Researcher: A histidine on the target meets both the backbone and the side chains of a 75-residue minibinder. That target is a bacterial nucleic acid-binding protein containing a PIN domain.

Target sequence: MTEKSEKYLIDSNIIIYHLNGENSATEFLRSNVSQSYISRITFIEVLSFDFMKDEKEDVLNLLRRFEIIDTTDAIAMRAIENRKLKKIKLADNIIASTAQVDDLVLVTKNIKDFNGLNVRVLNIFA

Starting binder sequence: QSSSDSEFLLFLISVQTRRRIARLLREAEERGLSPEEVRERMEEIFEEQLEALRRVNPSPEEVEEFREMERSYLQ

Folding the sequences together gives this model.
């Protein structure tokens, strides 16, 4: 192995599309789980959906297959700088900042939400 | 490498399958679906999910594990 594999930050919409049966999301997750992370924000967003009790345990177990990145001081400071560049919702800002600080490719359907930020973004549905 | 991909795929498909069954059971309670109608729709879910699993060339053991899950729901 001489080339570095890409590392991914998985947004909540990718998880939800998989849960709803979207094959493209399922295939991406299957192929890349060992190189994939989620933000604590994504963890909160996904588990805040209206799941039945047994369903919620399955979703929790799925999310725990990824390494979860908590919001550090460095990530918070990056989010502050991002707000100087773009009016952005706090949750999206922390997700983008997590990707920026940890040098991850942000995987999301909503690439336009991140235009103008110095973050690499991948839309697996395009 | 491909066996760990298949193990994770089985996990992913199983989570989807349980979610679809939970939704069906909620609908059945809300609308008063008969046990026979619930069973028929549950069988359809499992066949669709087995087809999704097969698209990625699972091992015979993984297919059997999924079939065991199906049997536990359909009794």
């Amino acid at each position: 192995m001489t080339e570095k594999s890409e590392k991914y930050l998985i947004d909540s919409n990718i998880i939800i599309y998989h849960l709803n049966g979207e094959n493209s999301a399922t295939e991406f997750l299957r192929s890349n789980v060992s190189q994939s992370y989620i933000s604590r924000i994504t963890f909160i967003e996904v588990l805040s959906f209206d799941f039945m009790k047994d369903e919620k345990e399955d979703v929790l177990n799925l999310l725990r297959r990824f390494e979860i990145i908590d919001t550090t001081d460095a990530i918070a400071m990056r989010a502050i700088e991002n707000r100087k560049l773009k009016k952005i919702k706090l949750a999206d800002n922390i997700i983008a900042s997590t990707a920026q600080v940890d040098d991850l490719v942000l995987v999301t359907k909503n690439i336009k939400d991140f235009n103008g930020l110095n973050v690499r973004v991948l839309n697996i549905f395009a | 490498q491909s066996s760990s991909d298949s193990e994770f795929l089985l996990f992913l498909i199983s989570v989807q399958t349980r979610r679809r069954i939970a939704r069906l059971l909620r609908e059945a309670e809300e609308r008063g679906l008969s046990p026979e109608e619930v069973r028929e729709r549950m069988e359809e879910i499992f066949e669709e999910q087995l087809e999704a699993l097969r698209r990625v060339n699972p091992s015979p053991e993984e297919v059997e594990e999924f079939r065991e899950m199906e049997r536990s729901y359909l009794q």

How do the two fit together?

Modeller: All structures and binding effects here are model predictions, and experiments might show something different. The histidine is target H18, which hydrogen bonds with Q16 and the backbone of L12 on the binder's first helix. That helix runs from the target's nonpolar L29, V33 and L62 toward its acidic E55 and D58. Mutations are all in the binder, and each variant is compared with the parent sequence, the best design up to that point.

Researcher: What does F8M, in the first helix, do?

Modeller: It is predicted to destabilize the complex greatly. F8 rests against target L29, R30, V33, L62 and R65, whereas the methionine variant has no reliable placement. Methionine is also nonpolar, so the flat, rigid shape of the ring may matter.

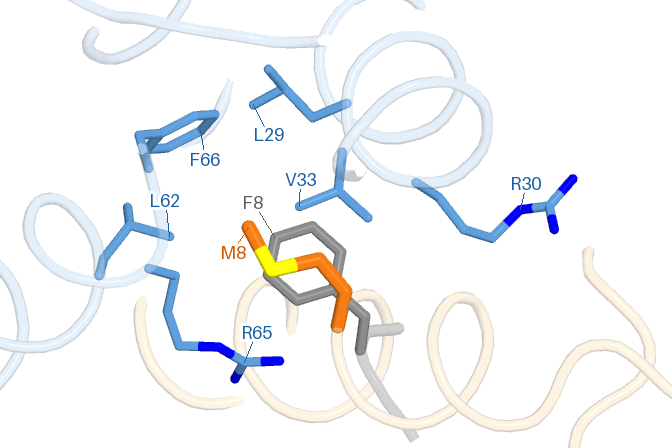
F8M beside target L29, V33 and L62, with the old side chain gray, the new one orange and target residues blue. Throughout, dashed lines are the polar contacts of just the one model drawn; some don't hold up in repeat predictions, and the text doesn't count them.

Researcher: And F8K at the same position?

Modeller: F8K comes out far behind in the prediction, and its binding mode is uncertain. Lysine would bring a positive charge to a nonpolar patch flanked by target R30 and R65, probably a poor match. F8 stays.

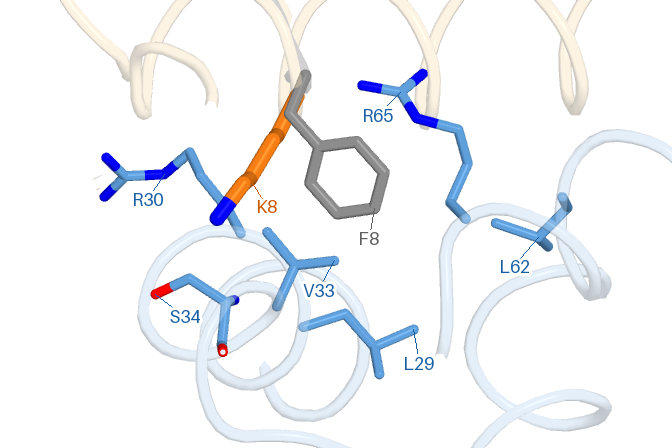
F8K, overlaid on the parent's pose, near target R30, V33 and R65.

Researcher: What about V56L, in the second helix?

Modeller: This mutation is predicted to stabilize the complex greatly. Valine only grazes target E27 and R30, while leucine lies against T26 and E27 and makes a backbone hydrogen bond to R30. Its extra reach seems to engage the second helix more fully. L56 enters the parent sequence.

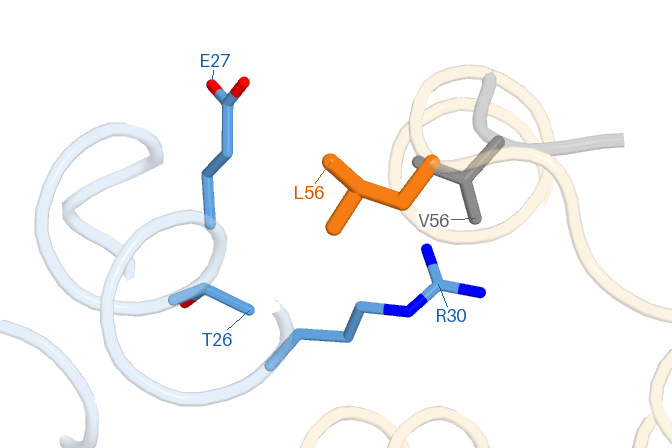
V56L beside target T26, E27 and R30.

Researcher: How do L12Y and R19L fare together?

Modeller: The pair comes out far behind in the prediction and cannot be placed with confidence. In the parent's first helix, L12 nestles among target H18, T26, L29 and R30, while R19 forms a salt bridge with E55 and hydrogen bonds to N20 and the L19 backbone. Tyrosine may crowd its site, and leucine cannot supply arginine's polar bonds. Either could be responsible.

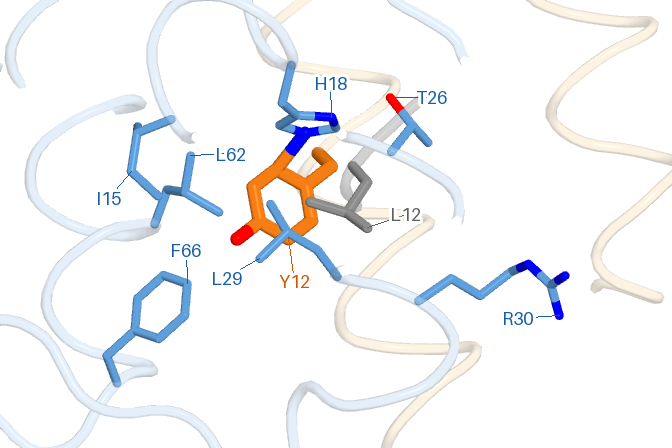
L12Y among target H18, T26, L29 and R30.

Researcher: What happens with F8E plus V15I?

Modeller: Together they are predicted to destabilize the complex. E8 keeps contact with target V33 and forms a salt bridge with R65, but loses L29, R30 and L62. Farther along the first helix, I15 touches target D58 as valine does. The missing ring is the likelier cause, though the effects are not separated.

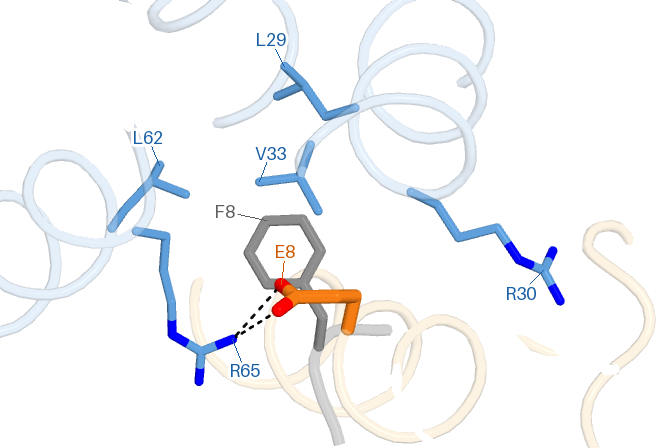
F8E near target V33, L62 and R65.

Researcher: What does R26F do?

Modeller: It comes out about level in the prediction. Either side chain leans from the first helix onto target M52, suggesting that this contact needs no charge. Elsewhere, binder R23 gains a salt bridge with target E55, while binder R19 loses its hydrogen bond to the target L19 backbone. The parent sequence keeps R26.

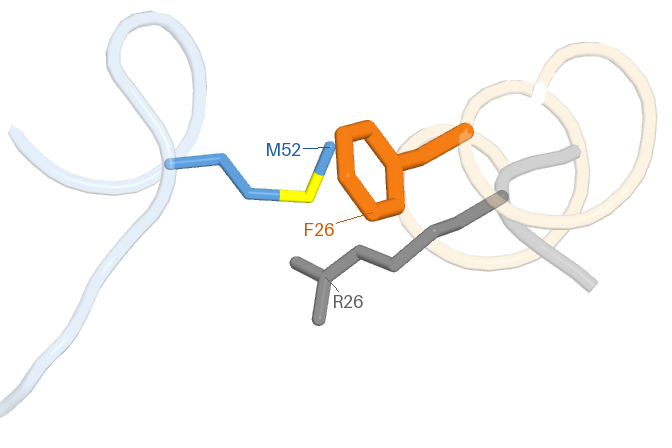
R26F beside target M52.

Researcher: And L9G, early in the first helix?

Modeller: L9G is predicted to stabilize the complex and is carried forward. Leucine lies against target R30, which glycine hardly reaches. Meanwhile, binder L56 trades its backbone hydrogen bond to R30 for packing against it. Removing leucine may let R30 settle differently, but the contacts do not clearly explain the gain, and glycine usually weakens a helix.

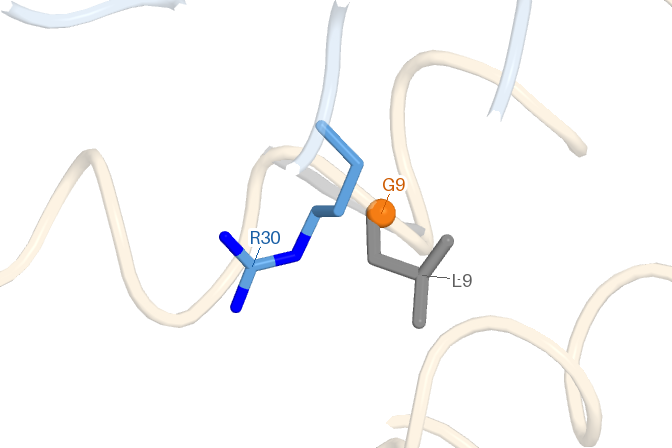
L9G beside target R30.

Researcher: How does V15F compare?

Modeller: It falls far behind in the prediction. Valine sits against target D58, and with phenylalanine no dependable pose emerges. There may be too little room for a ring where the helices meet.

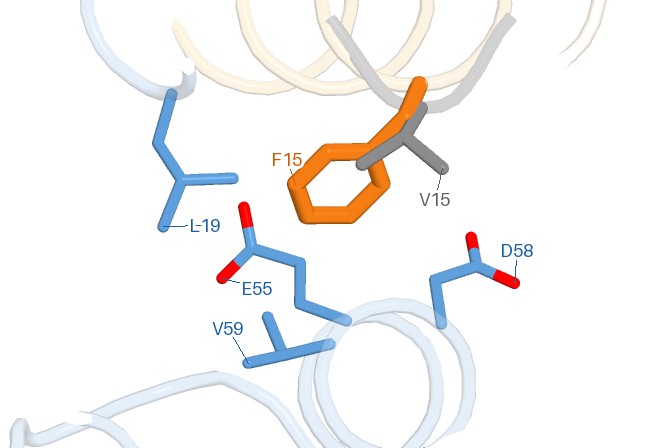
V15F near target L19, E55, D58 and V59.

Researcher: What about A22E combined with L56Y?

Modeller: That combination is predicted to destabilize the complex severely. A22, in the first helix, just brushes target M52, whereas glutamate puts a negative charge near target D54. Y56 touches the same target residues as leucine: T26, E27 and R30. Binder Q16 gains contact with target G21, but binder S4 loses its backbone hydrogen bond to R65. Charge repulsion and tyrosine's bulk could both contribute.

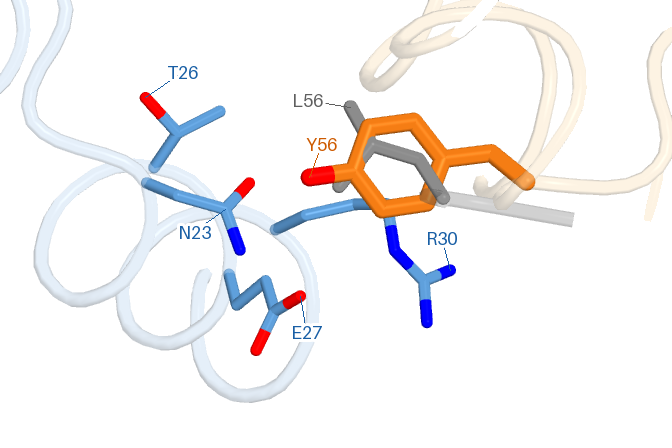
L56Y beside target N23, T26, E27 and R30.

Researcher: And F11L with R23Y, both in the first helix?

Modeller: This variant comes out ahead in the prediction and becomes the parent sequence. F11 contacts target N61 and L62, while L11 contacts L62 and R65. R23 has no consistent partner in the parent, but Y23 rests on target M52, a plausible pairing of ring and methionine. Binder F8 also reaches target F66. Neither mutation can be credited alone.

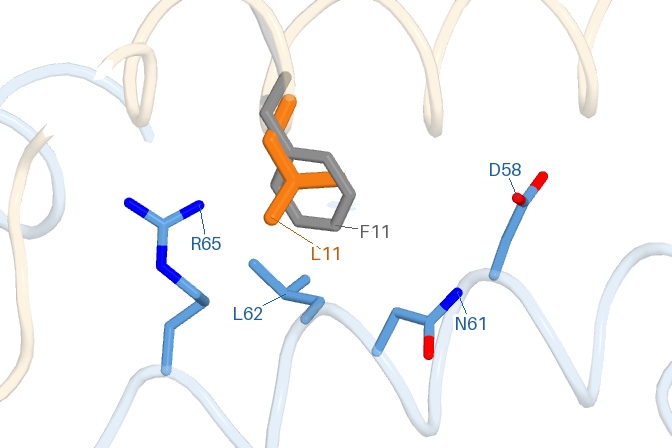
F11L beside target N61, L62 and R65.

Researcher: What follows from L12R and A22T?

Modeller: They are predicted to destabilize the complex greatly, leaving its arrangement uncertain. Binder L12 now touches target L62 as well as H18, T26, L29 and R30, and A22 sits against target M52. Arginine would probably struggle to bury its charge in leucine's site, though threonine may add to the loss.

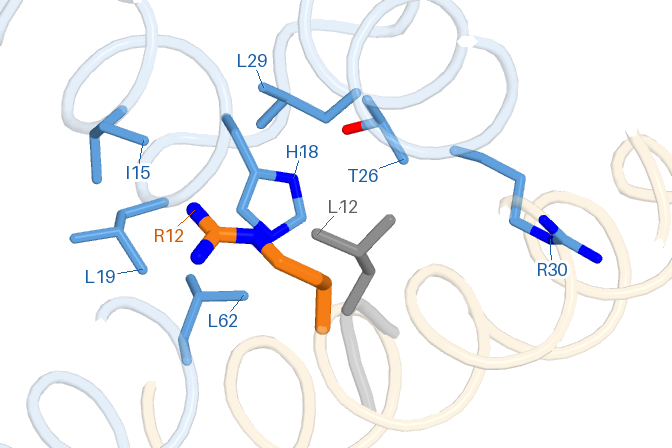
L12R, overlaid on the parent's pose, among target H18, L29, R30 and L62.

Researcher: How about L11P?

Modeller: It comes out far behind in the prediction. Leucine's contacts with target L62 and R65 give way to an unresolved binding mode. Proline lacks the backbone hydrogen used in helical bonding, so it probably distorts the stretch carrying binder F8 and L12.

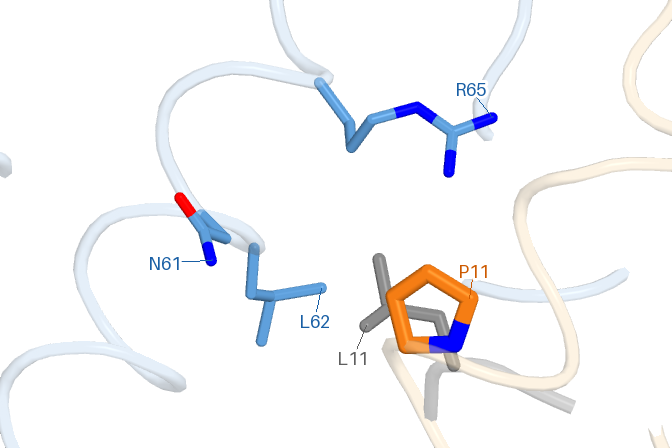
L11P near target N61, L62 and R65.

Researcher: What is the effect of L56F?

Modeller: It is predicted to destabilize the complex. Phenylalanine keeps target T26 and R30 and adds a backbone hydrogen bond to R30, but loses E27. Binder D5 gains a backbone hydrogen bond to R30, while binder S4 loses its own to R65. Leucine's shape appears to suit this surface better than a ring.

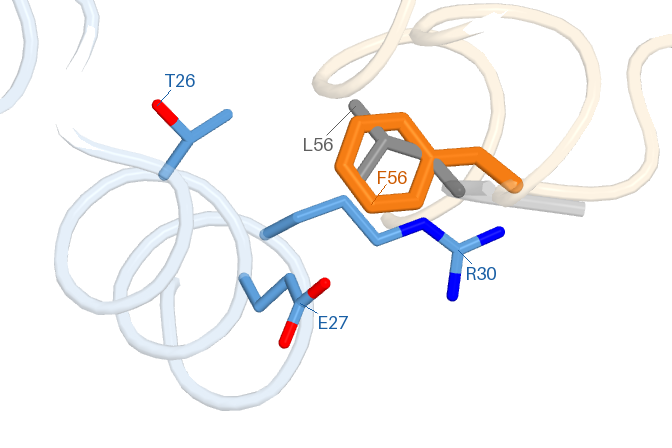
L56F beside target T26, E27 and R30.

Researcher: And F8R together with L12F?

Modeller: The prediction puts this variant far behind, without a trustworthy pose. In the parent, F8 and L12 share the target surface around L29, R30 and L62. Arginine may be repelled by target R30 and R65, and phenylalanine may overfill leucine's space, but their shares of the loss are unknown.

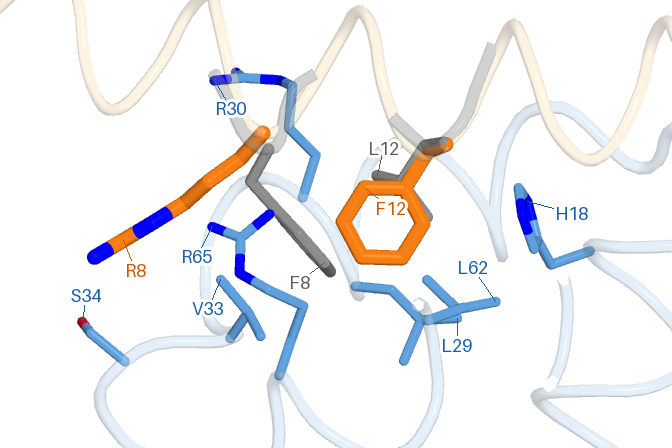
F8R and L12F near target H18, L29, R30, L62 and R65.

Researcher: Where does F8Y land?

Modeller: Behind the parent sequence in the prediction. Tyrosine preserves the ring's contacts with target L29, R30, V33, L62 and R65, but loses F66. Its hydroxyl may be awkward to accommodate in these nonpolar surroundings.

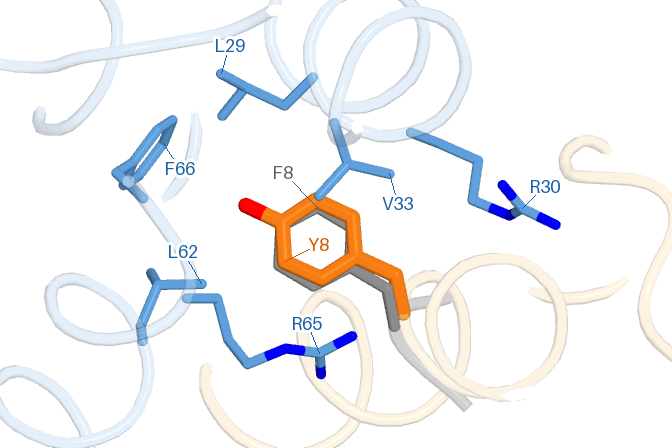
F8Y among target L29, V33, L62 and F66.

Researcher: What about R18T, midway along the first helix?

Modeller: R18T is predicted to destabilize the complex. Arginine lies against target D58 and forms a salt bridge with it, while threonine offers only a hydrogen bond. Length and positive charge both seem useful here.

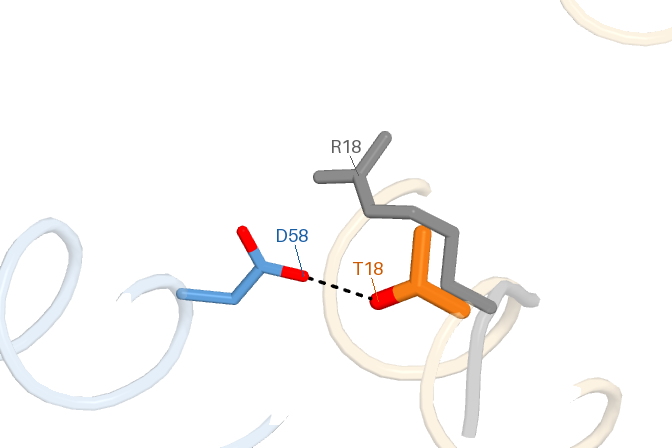
R18T beside target D58.

Researcher: How does L56K fare?

Modeller: It comes out far behind in the prediction. Lysine hydrogen bonds to target N23, forms a salt bridge with E27 and still touches R30, while binder Q16 gains contact with target G21. However, leucine's packing against T26 and E27 disappears, and the new polar bonds apparently do not compensate.

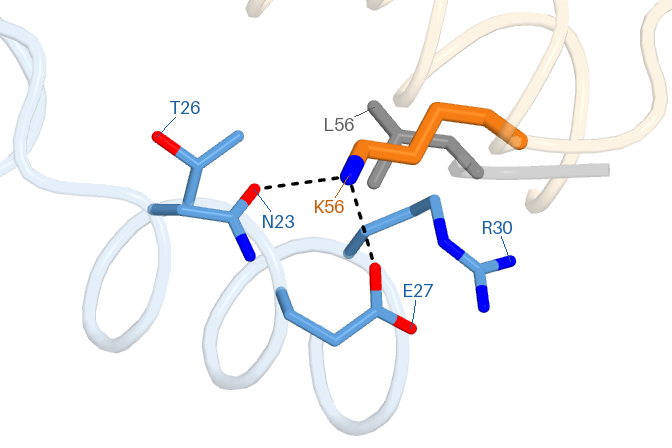
L56K beside target N23, T26, E27 and R30.

Researcher: Which design ranks highest overall?

Modeller: The one carrying L9G, F11L, R23Y and V56L. It comes out far ahead of the start in the prediction, with a confidently modelled interface.

Its sequence: QSSSDSEFGLLLISVQTRRRIAYLLREAEERGLSPEEVRERMEEIFEEQLEALRRLNPSPEEVEEFREMERSYLQ

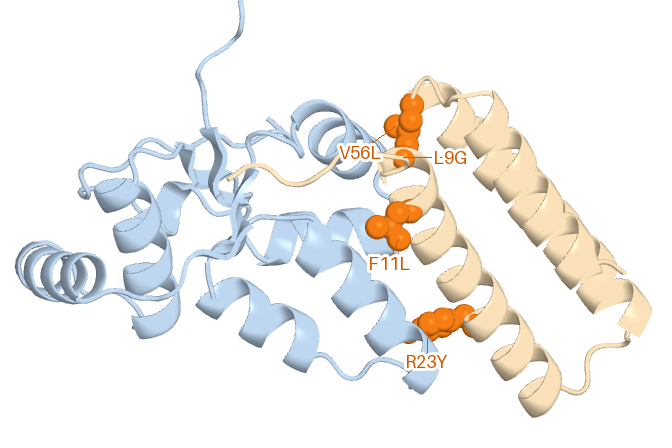
The whole final complex, with the target pale blue, the binder pale orange and side chains that differ from the start as orange spheres.

Researcher: So what does this target want from a binder?

Modeller: The predictions favor an unbroken first helix that presents F8 and L12 to the surface around target H18, L29, V33 and L62. Phenylalanine leads every alternative tried at position 8. The case for L12 is less direct, since it changes only alongside other mutations. Binder Q16 hydrogen bonds to target H18 and T26, but is never varied.

Farther along, the predictions favor compact valine at binder position 15 and arginine at 18, facing target D58. Binder R19 pairs with target E55, though its contribution is not isolated. On the second helix, they favor leucine at 56 over a shorter, aromatic or positively charged side chain. Glycine at 9 and the combination of L11 and Y23 are also preferred, while position 26 accepts arginine or phenylalanine.

They argue against charge at 8, proline at 11 and a large ring at 15. With less certainty, they also disfavor bulk or charge at 12 and an acidic side chain at 22, near target D54.